# Weighing replacements in a minibinder against a DUF1579 protein

The target is a DUF1579 domain-containing protein from Corallococcus.

Target sequence: MSQERLQQSLSAGPHHLLSRLVGTWEGVARTWFQPDKLEDESPISGTFRSVLDGRYVVHEYTSAMGGKPLSGIATLGYHLDGRQFTLSWVDTFHVGTDIMSLLGEPGVSDSISVTGSYYTGEQTPRWGWRVDIEVAGPDALVITHFNIEPGAEPQKAIEIQYKRRG

Starting binder sequence: SLEEELEKAFEKYHGDFKKLIKALKKIKRRVRDQEDEFFKIAKRLFMKYIHYVPEVLYFVLLDD

Folding the sequences together gives this model.
Amino acid sequence: MSQERLQQSLSAGPHHLLSRLVGTWEGVARTWFQPDKLEDESPISGTFRSVLDGRYVVHEYTSAMGGKPLSGIATLGYHLDGRQFTLSWVDTFHVGTDIMSLLGEPGVSDSISVTGSYYTGEQTPRWGWRVDIEVAGPDALVITHFNIEPGAEPQKAIEIQYKRRG
Amino acid sequence: SLEEELEKAFEKYHGDFKKLIKALKKIKRRVRDQEDEFFKIAKRLFMKYIHYVPEVLYFVLLDD
């Protein structure tokens, strides 16, 4: 039963959408701390690899912030029984030493939207964080991150515009 | 005080991240015997003025 659900998802469902991310990608990452000021624009290079029989894709990348290199790893999946995308994210600059966990129900085709939160200090509220992944074409991905103050509208924090290589 | 000095730096440079970091590094080097207090205050001010992940400070303030 679970094998049949996984095969259906791989062929035409959420795991198929994850499989469309697979490849080698290069592009530009833009970072905002405040919505009206671009803080950094740097090249980014990454891969999405399918692992564990198509259950996950792993995004592994290198980029920079203020001329200093950064790198990160994100693992994306789809929880069949929970009916939601999952994302686990680590990054030497944007996340530090934590692991950010994000979840989101499927929406329109060609896109994934997951939301989580991050630590802001002892006895302070966690802030939200959203990652949107859009398959903008066969050779184009747009990944957008949003910083979410509790009770406020999300504000764009990172935008990655990828083109497929090779 | 350390807090007053740090807040002046954030007030002056919150609109220019590179200048902010340069100013914070200068203060950090001068107060090496108060590093825990420096980061406690700086992280709070970073959330107040910048609205971003505070742990970033441990990595951007490394000496070159």

Nothing here is measured: all structures and effects on binding are computed predictions.

## Candidate 1

Problem: Would ordering His51 to Gly with Val56 to Ile give a better binder than the starting design?

Solution: No, the prediction is a far worse binder. Originally, His51 rests on target Trp127 and its backbone hydrogen-bonds to target Asn147, while Val56 touches target Phe93. The candidate cannot be placed reliably, so contacts cannot show which replacement is responsible.

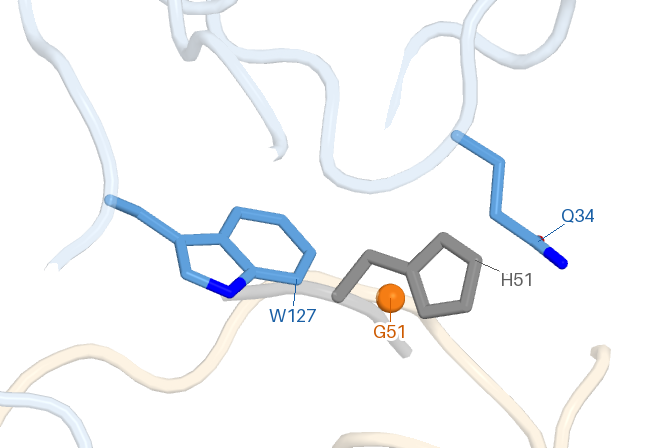
His51 to Gly, with the old side chain gray, the new one orange, and target Gln34 and Trp127 blue. Dashes in these pictures mark polar contacts in a single prediction; only those that persist from model to model count as bonds in the text.

## Candidate 2

Problem: Imagine changing only Val53 to Asn in the binder. How would affinity compare?

Solution: Predicted affinity is higher. This loop position keeps its contact with target Tyr118 and adds a hydrogen bond to the backbone of target His94. Valine's side chain cannot make that bond, which probably explains the gain. Binder Phe59 also reaches target Thr92. This becomes the working design.

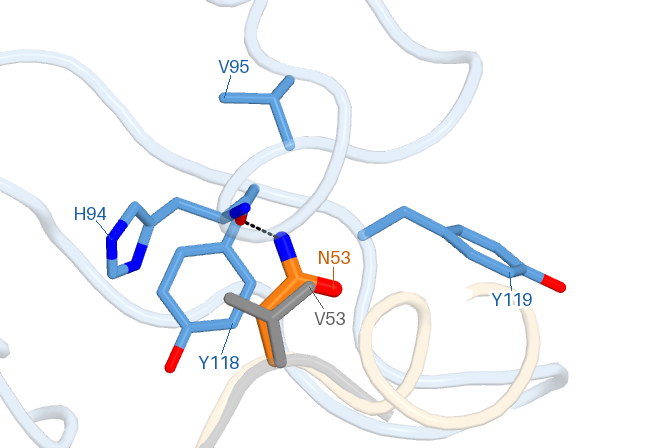
Val53 to Asn, near target His94 and Tyr118.

## Candidate 3

Problem: Which way do Phe17 to Gln and Asn53 to Tyr shift the binder's affinity?

Solution: Downward; predicted affinity drops sharply. Phe17 had packed against target Phe33 and Glu39, and Asn53 had bonded to target His94. No trustworthy arrangement emerges for the candidate, leaving the cause unresolved.

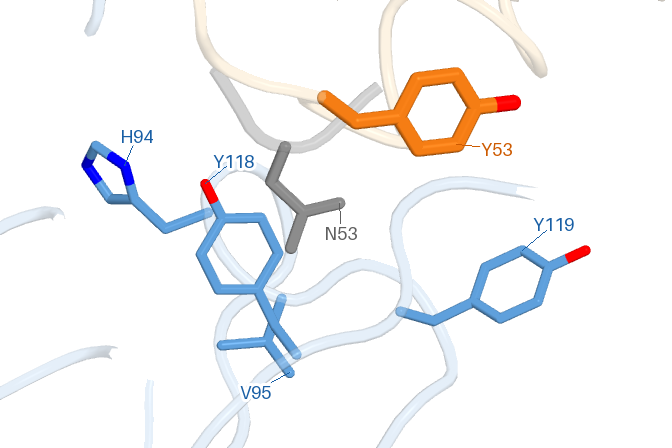
Asn53 to Tyr, near target His94 and Tyr118.

## Candidate 4

Problem: Would the working design bind better or worse after Glu55 to Trp?

Solution: Much worse, according to the prediction. Glu55, in the binder's fourth helix, hydrogen-bonds to the backbone and side chain of target Thr97. Tryptophan lies against target Tyr119 instead, apparently a poor exchange for those polar links. Binder Ile50 also loses its backbone bond to target Gln34.

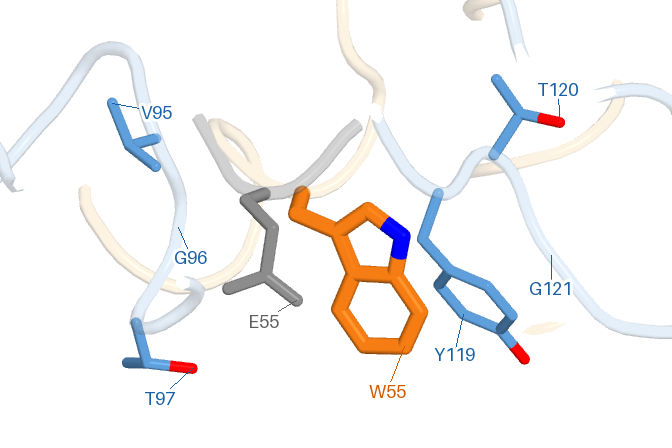
Glu55 to Trp, with target Thr97 and Tyr119.

## Candidate 5

Problem: Is Ile50 to Leu with Glu55 to Asp an upgrade for the binder?

Solution: No, a predicted downgrade. Leu50, in the third helix, still meets target Phe33 but lacks the backbone bond to target Gln34. Asp55 only grazes target Val95, Gly96 and Thr97. It may be too short to hydrogen-bond there, though either replacement could be responsible.

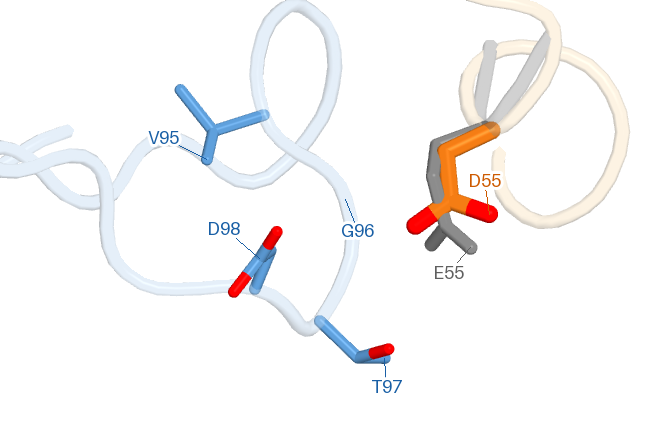
Glu55 to Asp, beside target Val95, Gly96 and Thr97.

## Candidate 6

Problem: Would ordering Met47 to Leu with Val60 to Phe give a better binder?

Solution: Yes, a better binder is predicted. In the third helix, Leu47 keeps target Thr120 and Trp127 and adds Thr124. In the fourth, the larger Phe60 spans target Met65 as well as Phe93. Broader packing plausibly outweighs a hydrogen bond lost between binder Glu55 and target Thr97, but neither replacement can take sole credit. Both enter the working design.

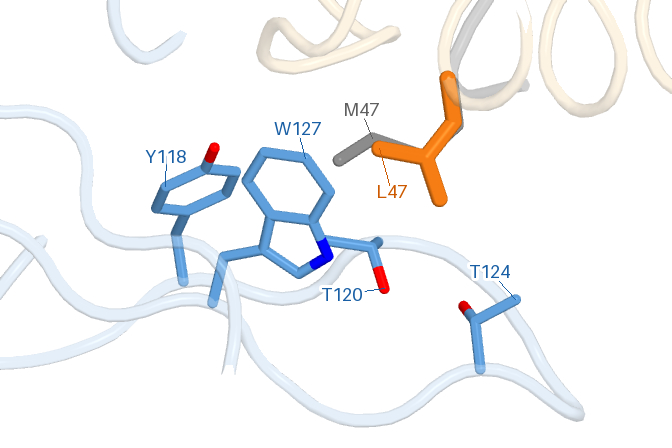
Met47 to Leu, with target Thr120, Thr124 and Trp127.

## Candidate 7

Problem: Suppose a candidate differs from the working design only by Phe60 to Lys. How would its affinity compare?

Solution: It is predicted to be lower. The ring had covered target Met65 and Phe93, whereas lysine merely brushes target Lys68 and Phe93. A positive charge seems ill suited to a hydrophobic patch beside another lysine. Binder Leu47 also loses target Thr124.

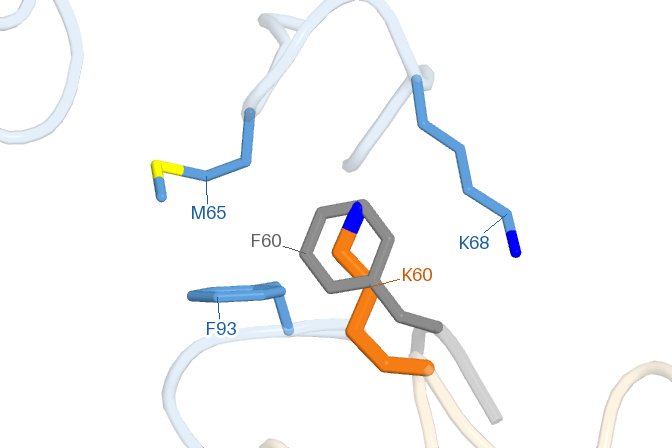
Phe60 to Lys, near target Met65, Lys68 and Phe93.

## Candidate 8

Problem: In which direction do Ile50 to Thr and Phe59 to Tyr move the binder's affinity?

Solution: Steeply downward, as modelled. Phe59, in the fourth helix, now nestles among target Met65, Lys68, Pro69, Leu70 and Phe93. Tyrosine gains target Thr92 and a hydrogen bond to the Pro69 backbone, but stops packing against Met65, Pro69 and Leu70. Thr50 retains target Phe33 without the Gln34 bond. Contacts from binder Gly15 to target Lys37 and binder Phe17 to target Glu39 also disappear. Added polarity at either replaced position may be the cause.

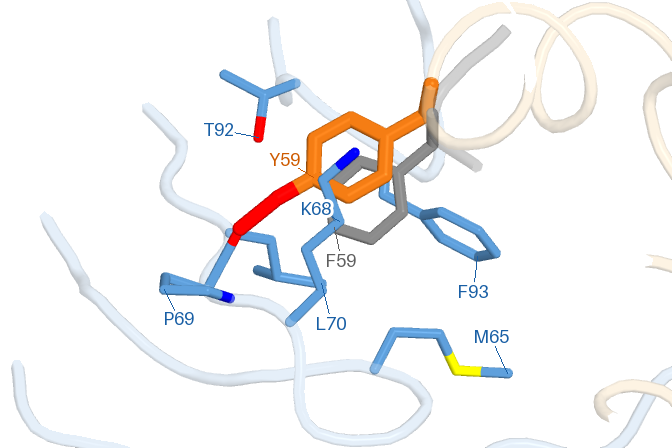
Phe59 to Tyr, among target Met65, Lys68, Pro69 and Phe93.

## Candidate 9

Problem: Would the working design bind better or worse after His51 to Met?

Solution: Neither; predicted binding is similar. Both residues lean on target Trp127 and form a backbone hydrogen bond to target Asn147, suggesting that this loop position does not need histidine's ring. The working design keeps His51.

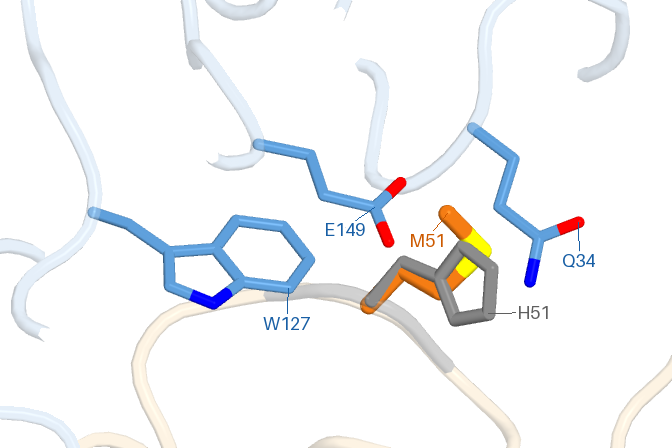
His51 to Met, with target Gln34, Trp127 and Glu149.

## Candidate 10

Problem: Is Glu55 to Asp with Phe60 to Ile an upgrade for the binder?

Solution: No, it is modelled as a downgrade. Glu55 only skims target Val95, Gly96 and Thr97 in this working design, and aspartate skims Val95 alone. Ile60 keeps target Phe93 but loses Met65. Binder Phe59 leaves target Lys68 and Pro69 and gains Gly96, while binder Pro54 gains target Thr120. Poorer coverage around target Met65 may matter, but the replacements are not separated.

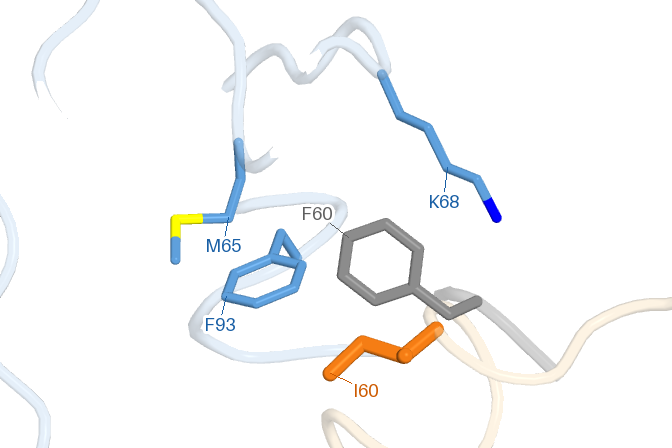
Phe60 to Ile, near target Met65, Lys68 and Phe93.

## Candidate 11

Problem: Would ordering Val56 to Ser give a better binder?

Solution: Yes, binding is expected to improve. Like valine, serine touches target Phe93 from the fourth helix, but it also hydrogen-bonds to that residue's backbone. A small hydroxyl group appears to suit this spot. Binder Tyr52 and Pro54 gain packing with target Phe93 and Thr120 respectively, and binder Glu55 regains a bond to target Thr97. Ser56 joins the working design.

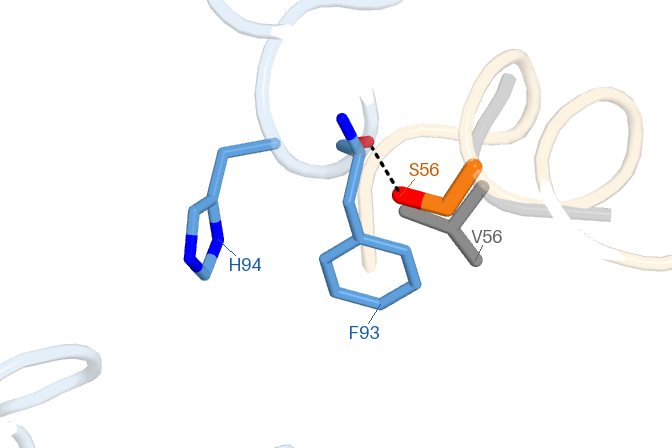
Val56 to Ser, beside target Phe93 and His94.

## Candidate 12

Problem: Picture the working design with Phe17 to Arg and Glu55 to Ile. How would affinity compare?

Solution: Computed affinity is lower. In the second helix, Arg17 trades packing against target Phe33 and Glu39 for a salt bridge to Glu39. Ile55 touches target Val95 and Gly96 but gives up the Thr97 bonds, and binder Phe59 loses target Thr92. The new contacts apparently fail to cover the combined losses.

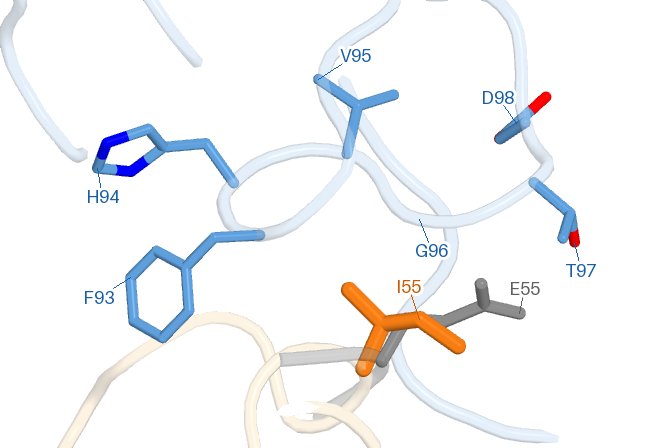
Glu55 to Ile, with target Val95, Gly96 and Thr97.

## Candidate 13

Problem: Which way does Tyr52 to Leu shift the binder's affinity?

Solution: Downward, with a large predicted drop. From the loop, Tyr52 contacts target Phe33, Phe93 and Trp129 and hydrogen-bonds to His94. Leucine retains only Phe33, probably because it lacks both the ring and the hydroxyl that fit this aromatic cluster. Binder Phe59 and Phe60 also lose target Thr92 and Lys68 respectively.

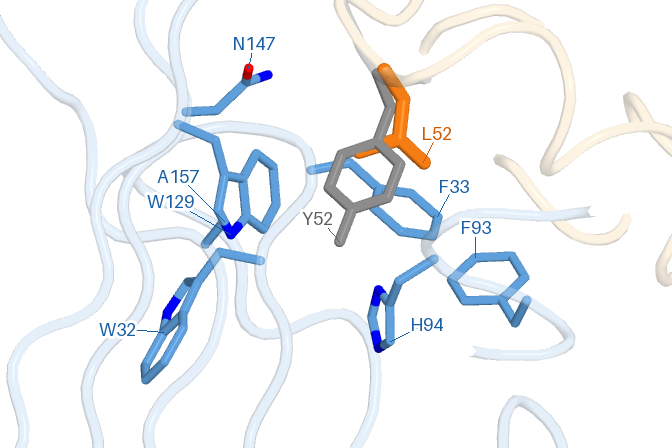
Tyr52 to Leu, among target Phe33, Phe93, His94 and Trp129.

## Candidate 14

Problem: Would the working design bind better or worse after Ile50 to Phe?

Solution: Neither; similar binding is expected. Either hydrophobic side chain rests against target Phe33. The backbone bond to target Gln34 disappears, which suggests it is dispensable here. Ile50 stays.

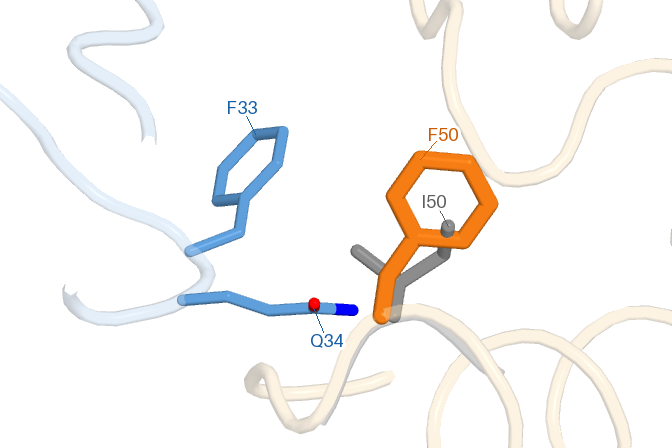
Ile50 to Phe, beside target Phe33 and Gln34.

## Candidate 15

Problem: Is Phe59 to Val an upgrade for the binder?

Solution: No, the prediction is a downgrade. Valine still touches target Lys68 and Phe93 but loses Met65, Pro69, Leu70, Thr92 and the backbone bond to Lys68. It seems too small for this broad surface. In addition, binder Lys25 sits near the like-charged target Lys68, and binder Tyr52 loses target Phe93.

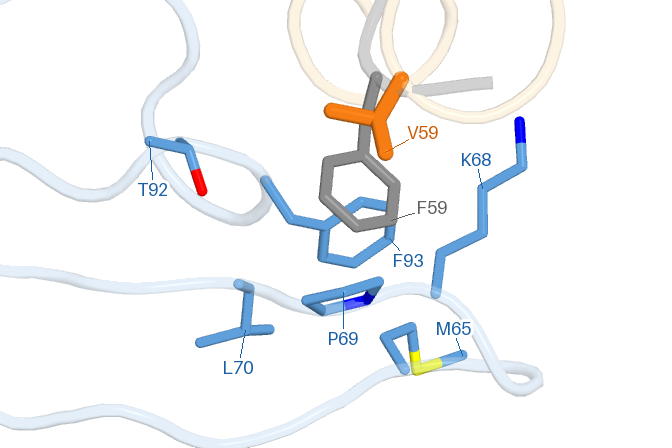
Phe59 to Val, among target Met65, Lys68, Leu70 and Phe93.

## Candidate 16

Problem: Would ordering Gly15 to Asp with His51 to Pro give a better binder?

Solution: No, an equivalent binder is predicted. Loop residue Asp15 preserves the backbone bond to target Lys37. Pro51 keeps target Trp127 while losing Gln34 and the Asn147 bond, and binder Tyr52 loses target Phe93. The contacts do not explain why these losses are tolerated. Neither replacement is carried forward.

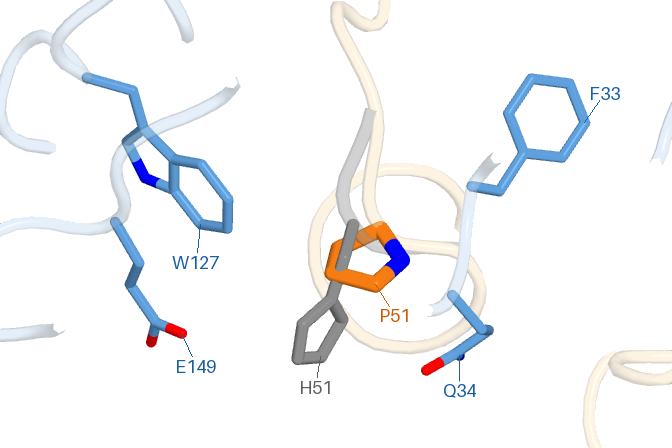
His51 to Pro, with target Gln34 and Trp127.

## Candidate 17

Problem: Imagine the working design with Ile50 to Tyr and Ser56 to Val. How would affinity compare?

Solution: Modelled affinity is lower. Tyr50 keeps target Phe33 without the Gln34 bond, and Val56 touches target Phe93 without bonding to its backbone. Binder Gly15, Tyr52 and Pro54 lose target Lys37, Phe93 and Thr120 respectively. Candidate 11 suggests that removing serine contributes, while tyrosine's share is unknown.

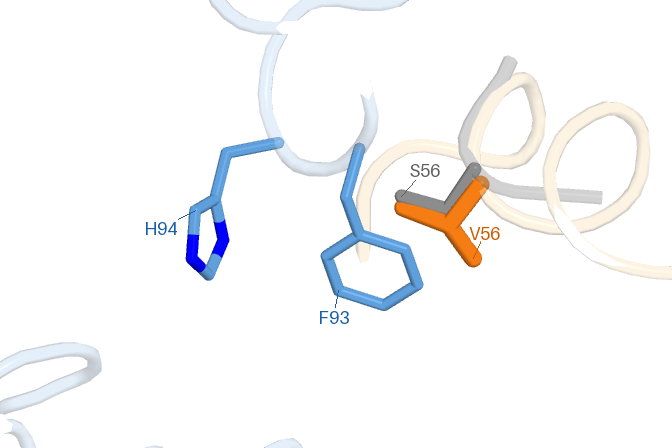
Ser56 to Val, beside target Phe93 and His94.

## What this target wants from a binder

The best design overall is candidate 11, predicted to bind far better than the start. It carries Met47 to Leu, Val53 to Asn, Val56 to Ser and Val60 to Phe.

Final sequence: SLEEELEKAFEKYHGDFKKLIKALKKIKRRVRDQEDEFFKIAKRLFLKYIHYNPESLYFFLLDD

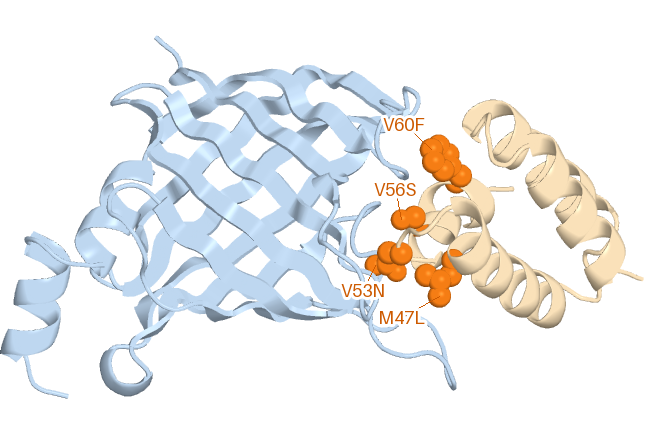
The final complex, with the target pale blue, the binder pale orange and side chains that differ from the start as orange spheres.

The predictions favor an interface carried mainly by binder positions 47 to 60. Aromatic residues suit the hydrophobic surfaces: Tyr52 among target Phe33, Phe93 and Trp129, and Phe59 and Phe60 across target Met65 and Phe93. Polar side chains suit the target loop from Phe93 to Thr97, whose backbone pairs with binder Asn53, Glu55 and Ser56.

Binder positions 50 and 51 appear more permissive: isoleucine or phenylalanine serves against target Phe33, and histidine or methionine against target Trp127. Binder Phe17 and Leu47 supply further packing, though their evidence comes only from paired replacements.

The predictions argue against trading the binder's rings at 52 or 59 for smaller aliphatic side chains, placing lysine at 60, putting bulky tryptophan at 55, or leaving valine at 53 or 56, where a side chain can hydrogen-bond to the target's backbone.